Nanobody design against NAD(P)H-quinone oxidoreductase subunit J

The target is NAD(P)H-quinone oxidoreductase subunit J from Prochlorococcus marinus.

Target sequence: MNEETQTSELTNTDQGPQIEPGPISKWLNQKGLIHKLLEPDEIGIENLGVDPQQLFKIVSELKMNGFNYLQCQGGYDEGPGLSLVCFYHLMEMKDFNEGDKPREVRLKVFLDRNGSLRVPSLYKLFRGCDWQERETYDMFGINFDGHPHPKRLLMPEDWRGWPLRKDYIQPDFYEMQDAY

Starting nanobody, numbered sequentially rather than by an antibody scheme: EVQLVESGGGLVQPGGSLRLSCAASGRTFSDDDMAWYRQAPGKGRELVAGIIWTGYTVYADSVKGRFTISRDNAKNTLYLQMNSLRPEDTAVYYCVAMVEDDDDDDPYGSRITDYWGQGTLVTVSS

Folding the sequences together gives this model.
Amino acid sequence: MNEETQTSELTNTDQGPQIEPGPISKWLNQKGLIHKLLEPDEIGIENLGVDPQQLFKIVSELKMNGFNYLQCQGGYDEGPGLSLVCFYHLMEMKDFNEGDKPREVRLKVFLDRNGSLRVPSLYKLFRGCDWQERETYDMFGINFDGHPHPKRLLMPEDWRGWPLRKDYIQPDFYEMQDAY
Amino acid sequence: EVQLVESGGGLVQPGGSLRLSCAASGRTFSDDDMAWYRQAPGKGRELVAGIIWTGYTVYADSVKGRFTISRDNAKNTLYLQMNSLRPEDTAVYYCVAMVEDDDDDDPYGSRITDYWGQGTLVTVSS
Repeated sequence: MNEETQTSELTNTDQGPQIEPGPISKWLNQKGLIHKLLEPDEIGIENLGVDPQQLFKIVSELKMNGFNYLQCQGGYDEGPGLSLVCFYHLMEMKDFNEGDKPREVRLKVFLDRNGSLRVPSLYKLFRGCDWQERETYDMFGINFDGHPHPKRLLMPEDWRGWPLRKDYIQPDFYEMQDAY
Repeated sequence: EVQLVESGGGLVQPGGSLRLSCAASGRTFSDDDMAWYRQAPGKGRELVAGIIWTGYTVYADSVKGRFTISRDNAKNTLYLQMNSLRPEDTAVYYCVAMVEDDDDDDPYGSRITDYWGQGTLVTVSS
């Protein structure tokens, strides 16, 4: 009946699965950059949890050490009563035929939906994230401190609510009209 | 026609100082990130110091407190002040400009092209 906890001797704890640090987590640890391990994705890309106060510094260090491409910035909702998440996919873009695989990493910032929903904007590091941060704000209500144009992108400026949150209720302008 | 030309390398005794300069031409680099890399004999290239276009700086642990990166946008020139030099700082030092090309039609994708100088040799020897 037991699952694949056969490596319990490598962990000194409750026989549950353990997340091994990947090379990027080990590098961040050497730099003294605080983060936490998250489950890798289905193709093994390293996922790291990062506090908002650490985000700008960690991304600055990664960028200057080869992670020169912000492939994606976005958000998602873990569910009612749970976190809103701001995520970043960073990659190493190279022209060289080195034989090495490009490095990549996902960073995630978990935010209390009822608390401060603020992260530093990464516009000062990656100019191309302008619209992605605006979209994340527009859809989830996550504020990007220092963004040059911090306003809605897809919804009207006076729109009420955050449409991609899982507890979103569309404004009652059409909901009682049965206009289907 | 983008060119980066390093100067200021040479032979110096341990504990000494050098200032490297990187004269850039063919493009104004005030909106680009720039860095110094080094390559010691028999080793790969490593980041020494970087400066983001907004002025934020990053340093390798081995040089923190001894080296200072700066730039003068009016002169299109990057600098590295190296103090308290050690024999392990012996390397060829390269100036690098990291250019984010925003002419691309891709709404997510900026192309990043690195331009490298030819390098300047720093030898720290007693």

All structures and binding effects described here are computed, not measured.

1. Modeling suggests that with p.Ile112Leu in CDR3, the binder retains its affinity. Ile112 rests against target Asn68, while leucine also reaches target Lys63 and Phe126 and hydrogen-bonds to Asn68 through its backbone. Binder Asp33 and Ser110 gain contacts, but the salt bridge from binder Asp61 to target Lys31 disappears. The changes may offset one another, and the starting design remains the running best.

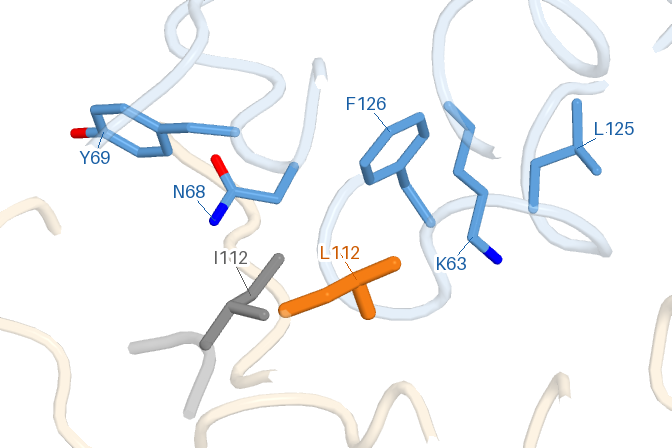
The p.Ile112Leu site, with the old side chain in gray, the new one in orange, and target residues including Lys63, Asn68 and Phe126 in blue. Only one of the repeated predictions is pictured each time, with dashes for its possible hydrogen bonds; only those that persist from model to model count as bonds in the text.

2. Following p.Trp53Arg in CDR2, predicted binding is essentially unaltered. Arginine keeps tryptophan's hydrogen bond to the target Lys124 backbone but brings positive charge close to target Lys63 and Arg127. Binder Asp31 trades a backbone hydrogen bond to Arg127 for a possibly compensating salt bridge, and binder Tyr37 loses its hydrogen bond to target Met64. Trp53 stays.

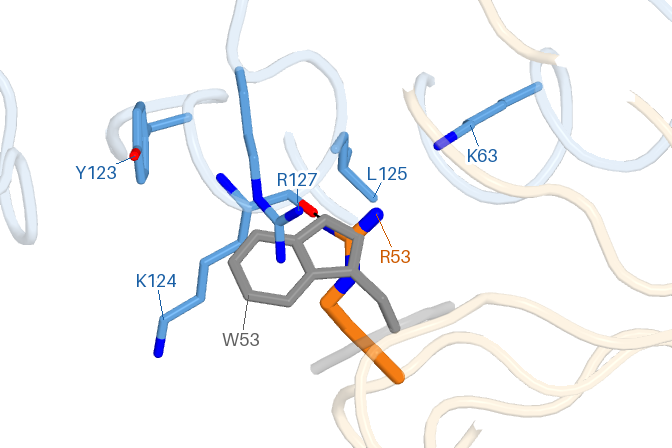
The p.Trp53Arg site with target Lys63, Lys124 and Arg127.

3. Under p.Val58Trp in CDR2, modeled binding is severely impaired. Valine sits against Ser60, Glu61 and Met64 on a target helix, where the much larger indole may not fit. This candidate cannot be placed reliably on the target, so that explanation is tentative. Val58 is kept.

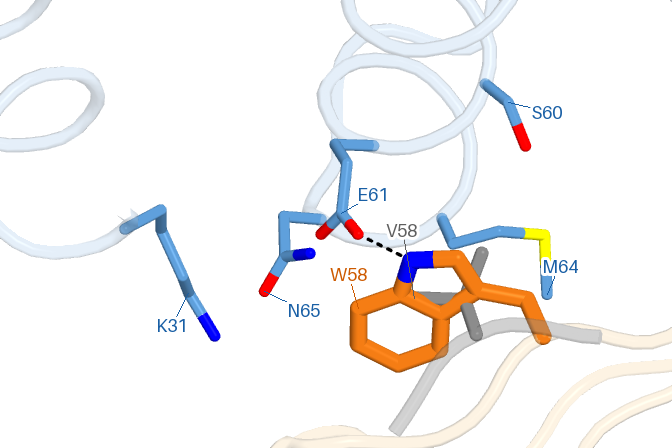
The p.Val58Trp site with target Ser60, Glu61 and Met64.

4. Against the running best, the candidate pairing p.Met98Ala and p.Ile112Ser in CDR3 is predicted to bind far more weakly. Binder Met98 and Ile112 contact target Met64 and Asn68, respectively, and no dependable bound structure emerges once both are shortened. Lost nonpolar surface is a plausible cause, though neither mutation can be blamed individually. Both are dropped.

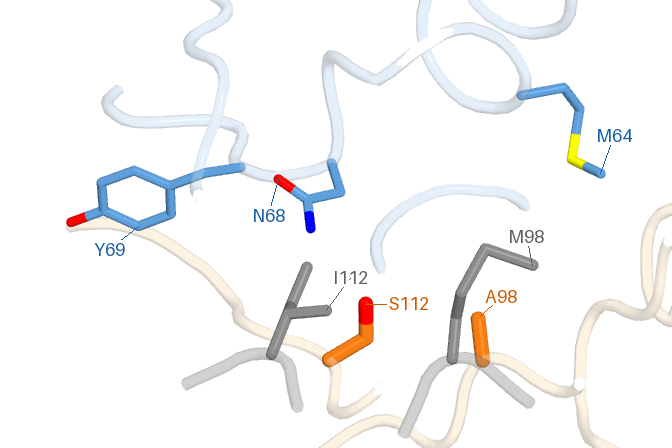
The p.Met98Ala and p.Ile112Ser sites with target Met64, Asn68 and Tyr69.

5. Swap in p.Arg111Tyr in CDR3 and the binder is expected to bind much like the running best. Arginine only grazes target Met93, whereas tyrosine lies against target Tyr69. Binder Ser110 adds a backbone hydrogen bond with target Leu70, and binder Ile112 reaches target Lys63. The contacts do not explain why no benefit follows, and Arg111 stays.

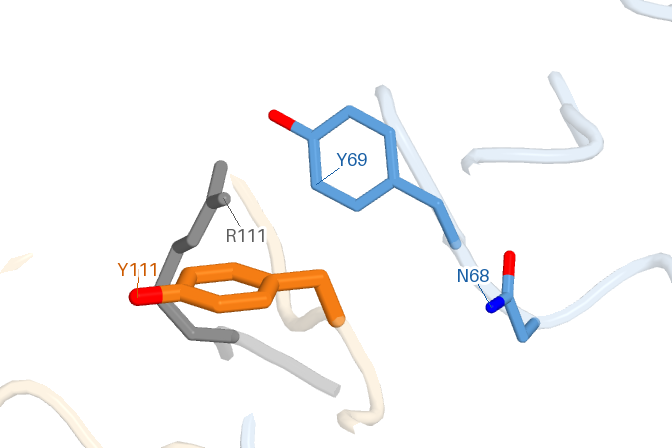
The p.Arg111Tyr site with target Asn68 and Tyr69, the old binder overlaid on the new pose.

6. Modeling suggests that affinity holds steady upon p.Ser110Leu in CDR3. Both side chains merely skim target Tyr69 and Gly128, so leucine probably buries little extra surface. Binder Glu100 gains a salt bridge to target Lys63 and binder Ile112 meets Tyr69, without evident benefit. The mutation is not carried forward.

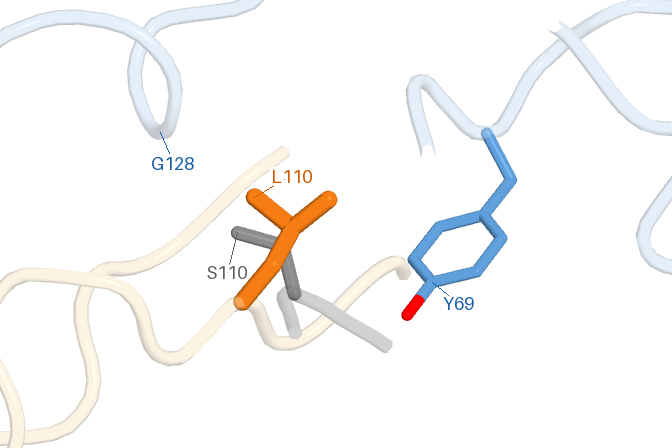
The p.Ser110Leu site with target Tyr69 and Gly128.

7. Following p.Gly109Asn in CDR3, computed binding is about the same. Glycine brushes target Tyr69, and asparagine extends this faint contact to target Leu70, Gln71, Gly128 and Gln132. Its amide apparently finds no firm partner, and Gly109 is retained.

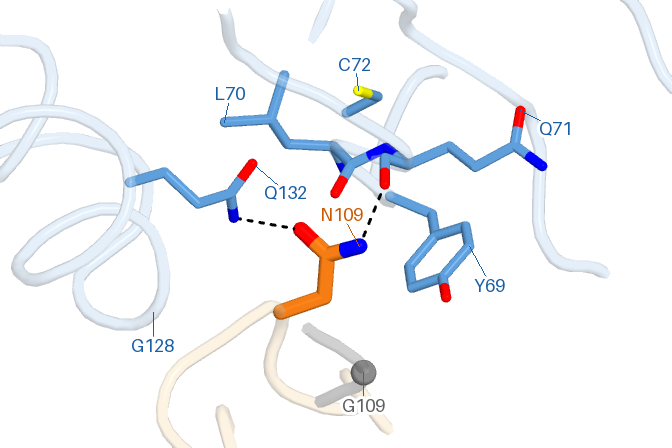
The p.Gly109Asn site with target Tyr69, Leu70, Gln71 and Gln132.

8. Under p.Ile51Val in CDR2, predicted binding is preserved. Either residue has only marginal contact with target Met64, so trimming one carbon probably costs the interface little. The running best is unchanged.

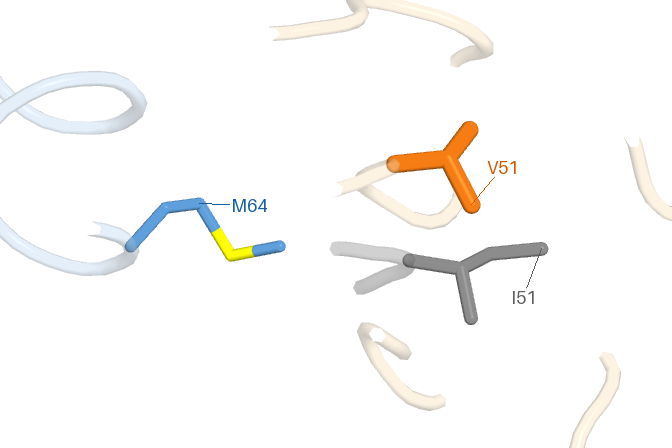
The p.Ile51Val site with target Met64.

9. The p.Gly109Leu candidate and the running best are predicted to bind about equally. Like glycine, leucine hardly engages target Tyr69. With polar and nonpolar replacements both neutral, this position appears peripheral, and the starting design still stands.

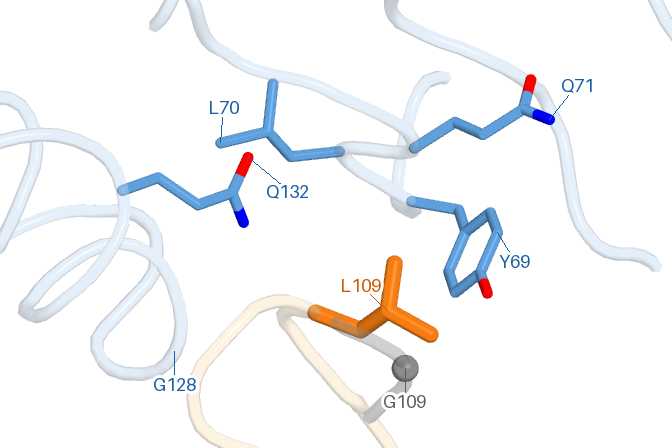
The p.Gly109Leu site with target Tyr69, Gly128 and Gln132.

10. Swap in p.Thr54Ser in CDR2 and the nanobody ends up a stronger predicted binder. Serine keeps threonine's contact with target Lys124 and adds a hydrogen bond to its backbone. Both residues carry a hydroxyl, so removing the methyl may let that group approach the target loop more favorably. The gain comes even though binder Asp61 loses its salt bridge to target Lys31 and binder Lys64 nears the similarly charged target Lys57. This candidate becomes the running best.

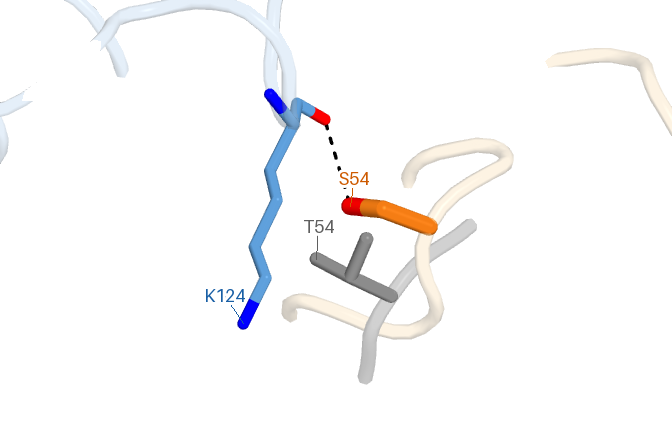
The p.Thr54Ser site with target Lys124.

11. Modeling suggests that with p.Trp53Phe and p.Ile112Phe together, the binder gains a great deal of affinity. In the running best, Trp53 lies against target Tyr123, Lys124 and Arg127; Phe53 exchanges Tyr123 for target Leu125. Phe112 keeps isoleucine's contact with target Asn68 and adds target Tyr69 and Met93, whose aromatic and sulfur-containing side chains suit a phenyl ring. Binder Asp31 also forms a salt bridge with target Arg127. Either site could account for the gain, and both mutations join Ser54 in the running best.

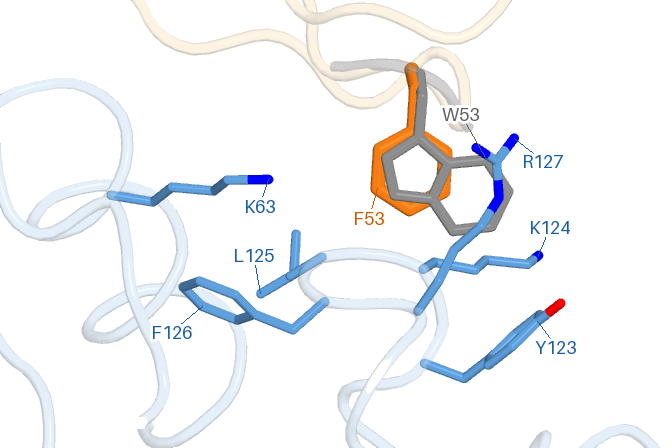
The p.Trp53Phe site with target Tyr123, Lys124, Leu125 and Arg127.

12. Following p.Ala35Tyr in CDR1 and the reversion p.Phe112Ile, predicted binding is sharply reduced. Ala35 lightly touches target Met64, while Tyr35 grazes target Lys63. Ile112 keeps target Asn68 and Met93 but loses Tyr69. The binder shifts: its Ile52 moves from target Met64 to Lys63, its Phe53 leaves target Lys124, and its Asp31 loses the salt bridge to target Arg127. Tyrosine's bulk, the missing ring at 112, or both may be responsible. Neither mutation is kept.

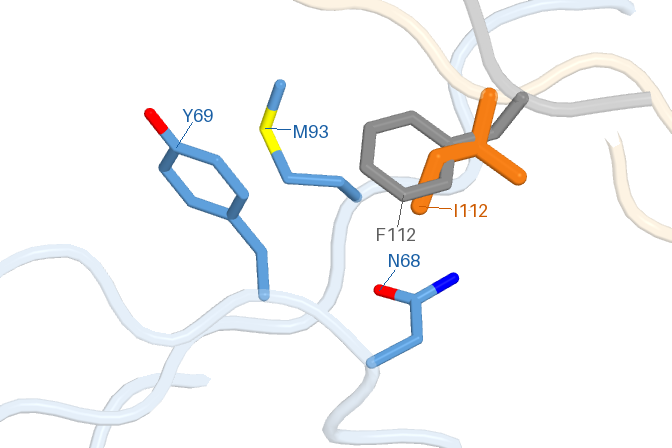
The p.Phe112Ile site with target Asn68, Tyr69 and Met93.

13. Under p.Ile52Phe in CDR2, modeled binding is improved. Isoleucine spans target Met64 and Leu125, and phenylalanine keeps both while reaching target Ser60 and Lys63. The broad ring probably fills the space between the target's helix and loop more completely. Phe52 enters the running best.

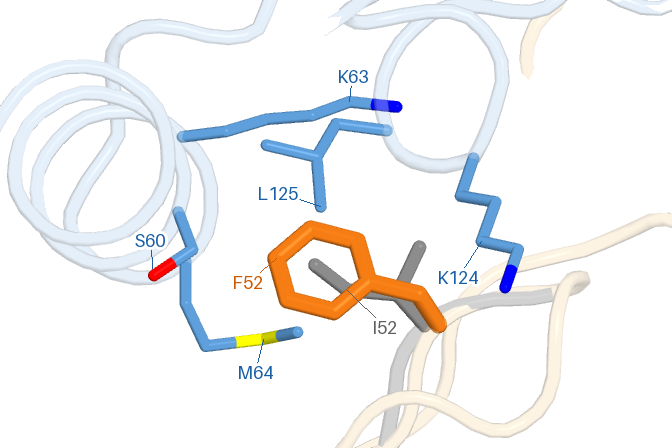
The p.Ile52Phe site with target Ser60, Lys63, Met64 and Leu125.

14. Set beside the running best, the p.Tyr59His candidate is expected to bind about as well. This CDR2 tyrosine only brushes target Glu61, and histidine makes no lasting contact, so there seems to be little to lose. Tyr59 stays.

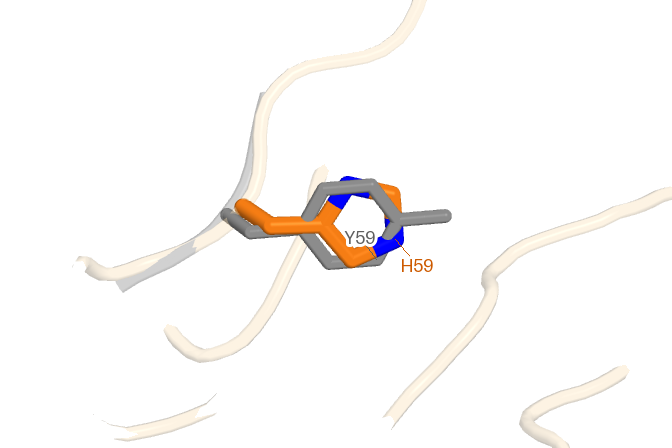
The p.Tyr59His site, with no target residue near enough to draw.

15. Swap in p.Phe52Leu and the nanobody ends up a far weaker predicted binder. Phe52 covers target Ser60, Lys63, Met64 and Leu125, while the leucine candidate yields no trustworthy placement to compare. Losing the ring may not be the whole story, since isoleucine supports a bound structure in earlier candidates; side-chain shape may matter too. Phe52 is kept.

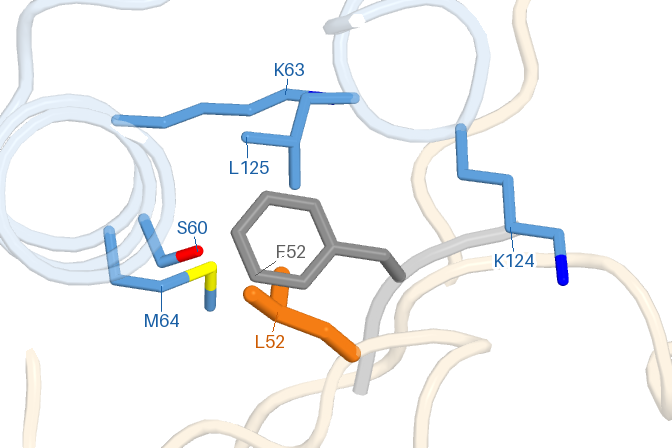
The p.Phe52Leu site with target Ser60, Lys63, Met64 and Leu125.

The best design overall is candidate 13, carrying p.Ile52Phe, p.Trp53Phe, p.Thr54Ser and p.Ile112Phe. It is predicted to bind far better than the starting nanobody, and its interface is modeled with confidence.

Final sequence: EVQLVESGGGLVQPGGSLRLSCAASGRTFSDDDMAWYRQAPGKGRELVAGIFFSGYTVYADSVKGRFTISRDNAKNTLYLQMNSLRPEDTAVYYCVAMVEDDDDDDPYGSRFTDYWGQGTLVTVSS

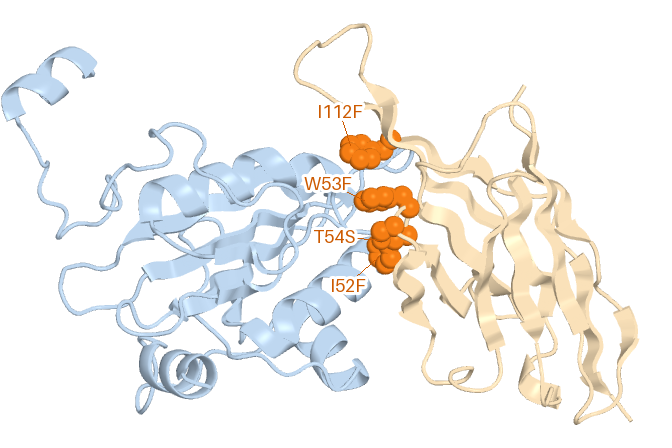
The final complex, with the target in pale blue, the binder in pale orange, and side chains that differ from the start as orange spheres.

The predictions favor a binder whose CDR2 covers the target's Ser60 to Met64 helical stretch and Lys124 to Leu125 loop. Phenylalanine at binder position 52 bridges the two, and a small hydroxyl side chain at 54 bonds to the loop backbone; each helps as a single mutation. Phenylalanines at 53 and 112 are favored as a pair, the latter covering target Asn68, Tyr69 and Met93. Nonpolar binder residues Leu47, Val58 and Met98 surround target Met64, and binder Tyr56 meets target Phe56 and Ser60. Binder Asp31 and Asp33 supply negative charge for target Arg127 and Lys63, though neither is tested by mutation.

The predictions disfavor leucine at binder position 52, tryptophan at 58, shortening 98 and 112 together, and combining tyrosine at 35 with a return to isoleucine at 112. The mutations tried at lightly engaged binder positions 51, 59 and 109 to 111 offer no predicted gain.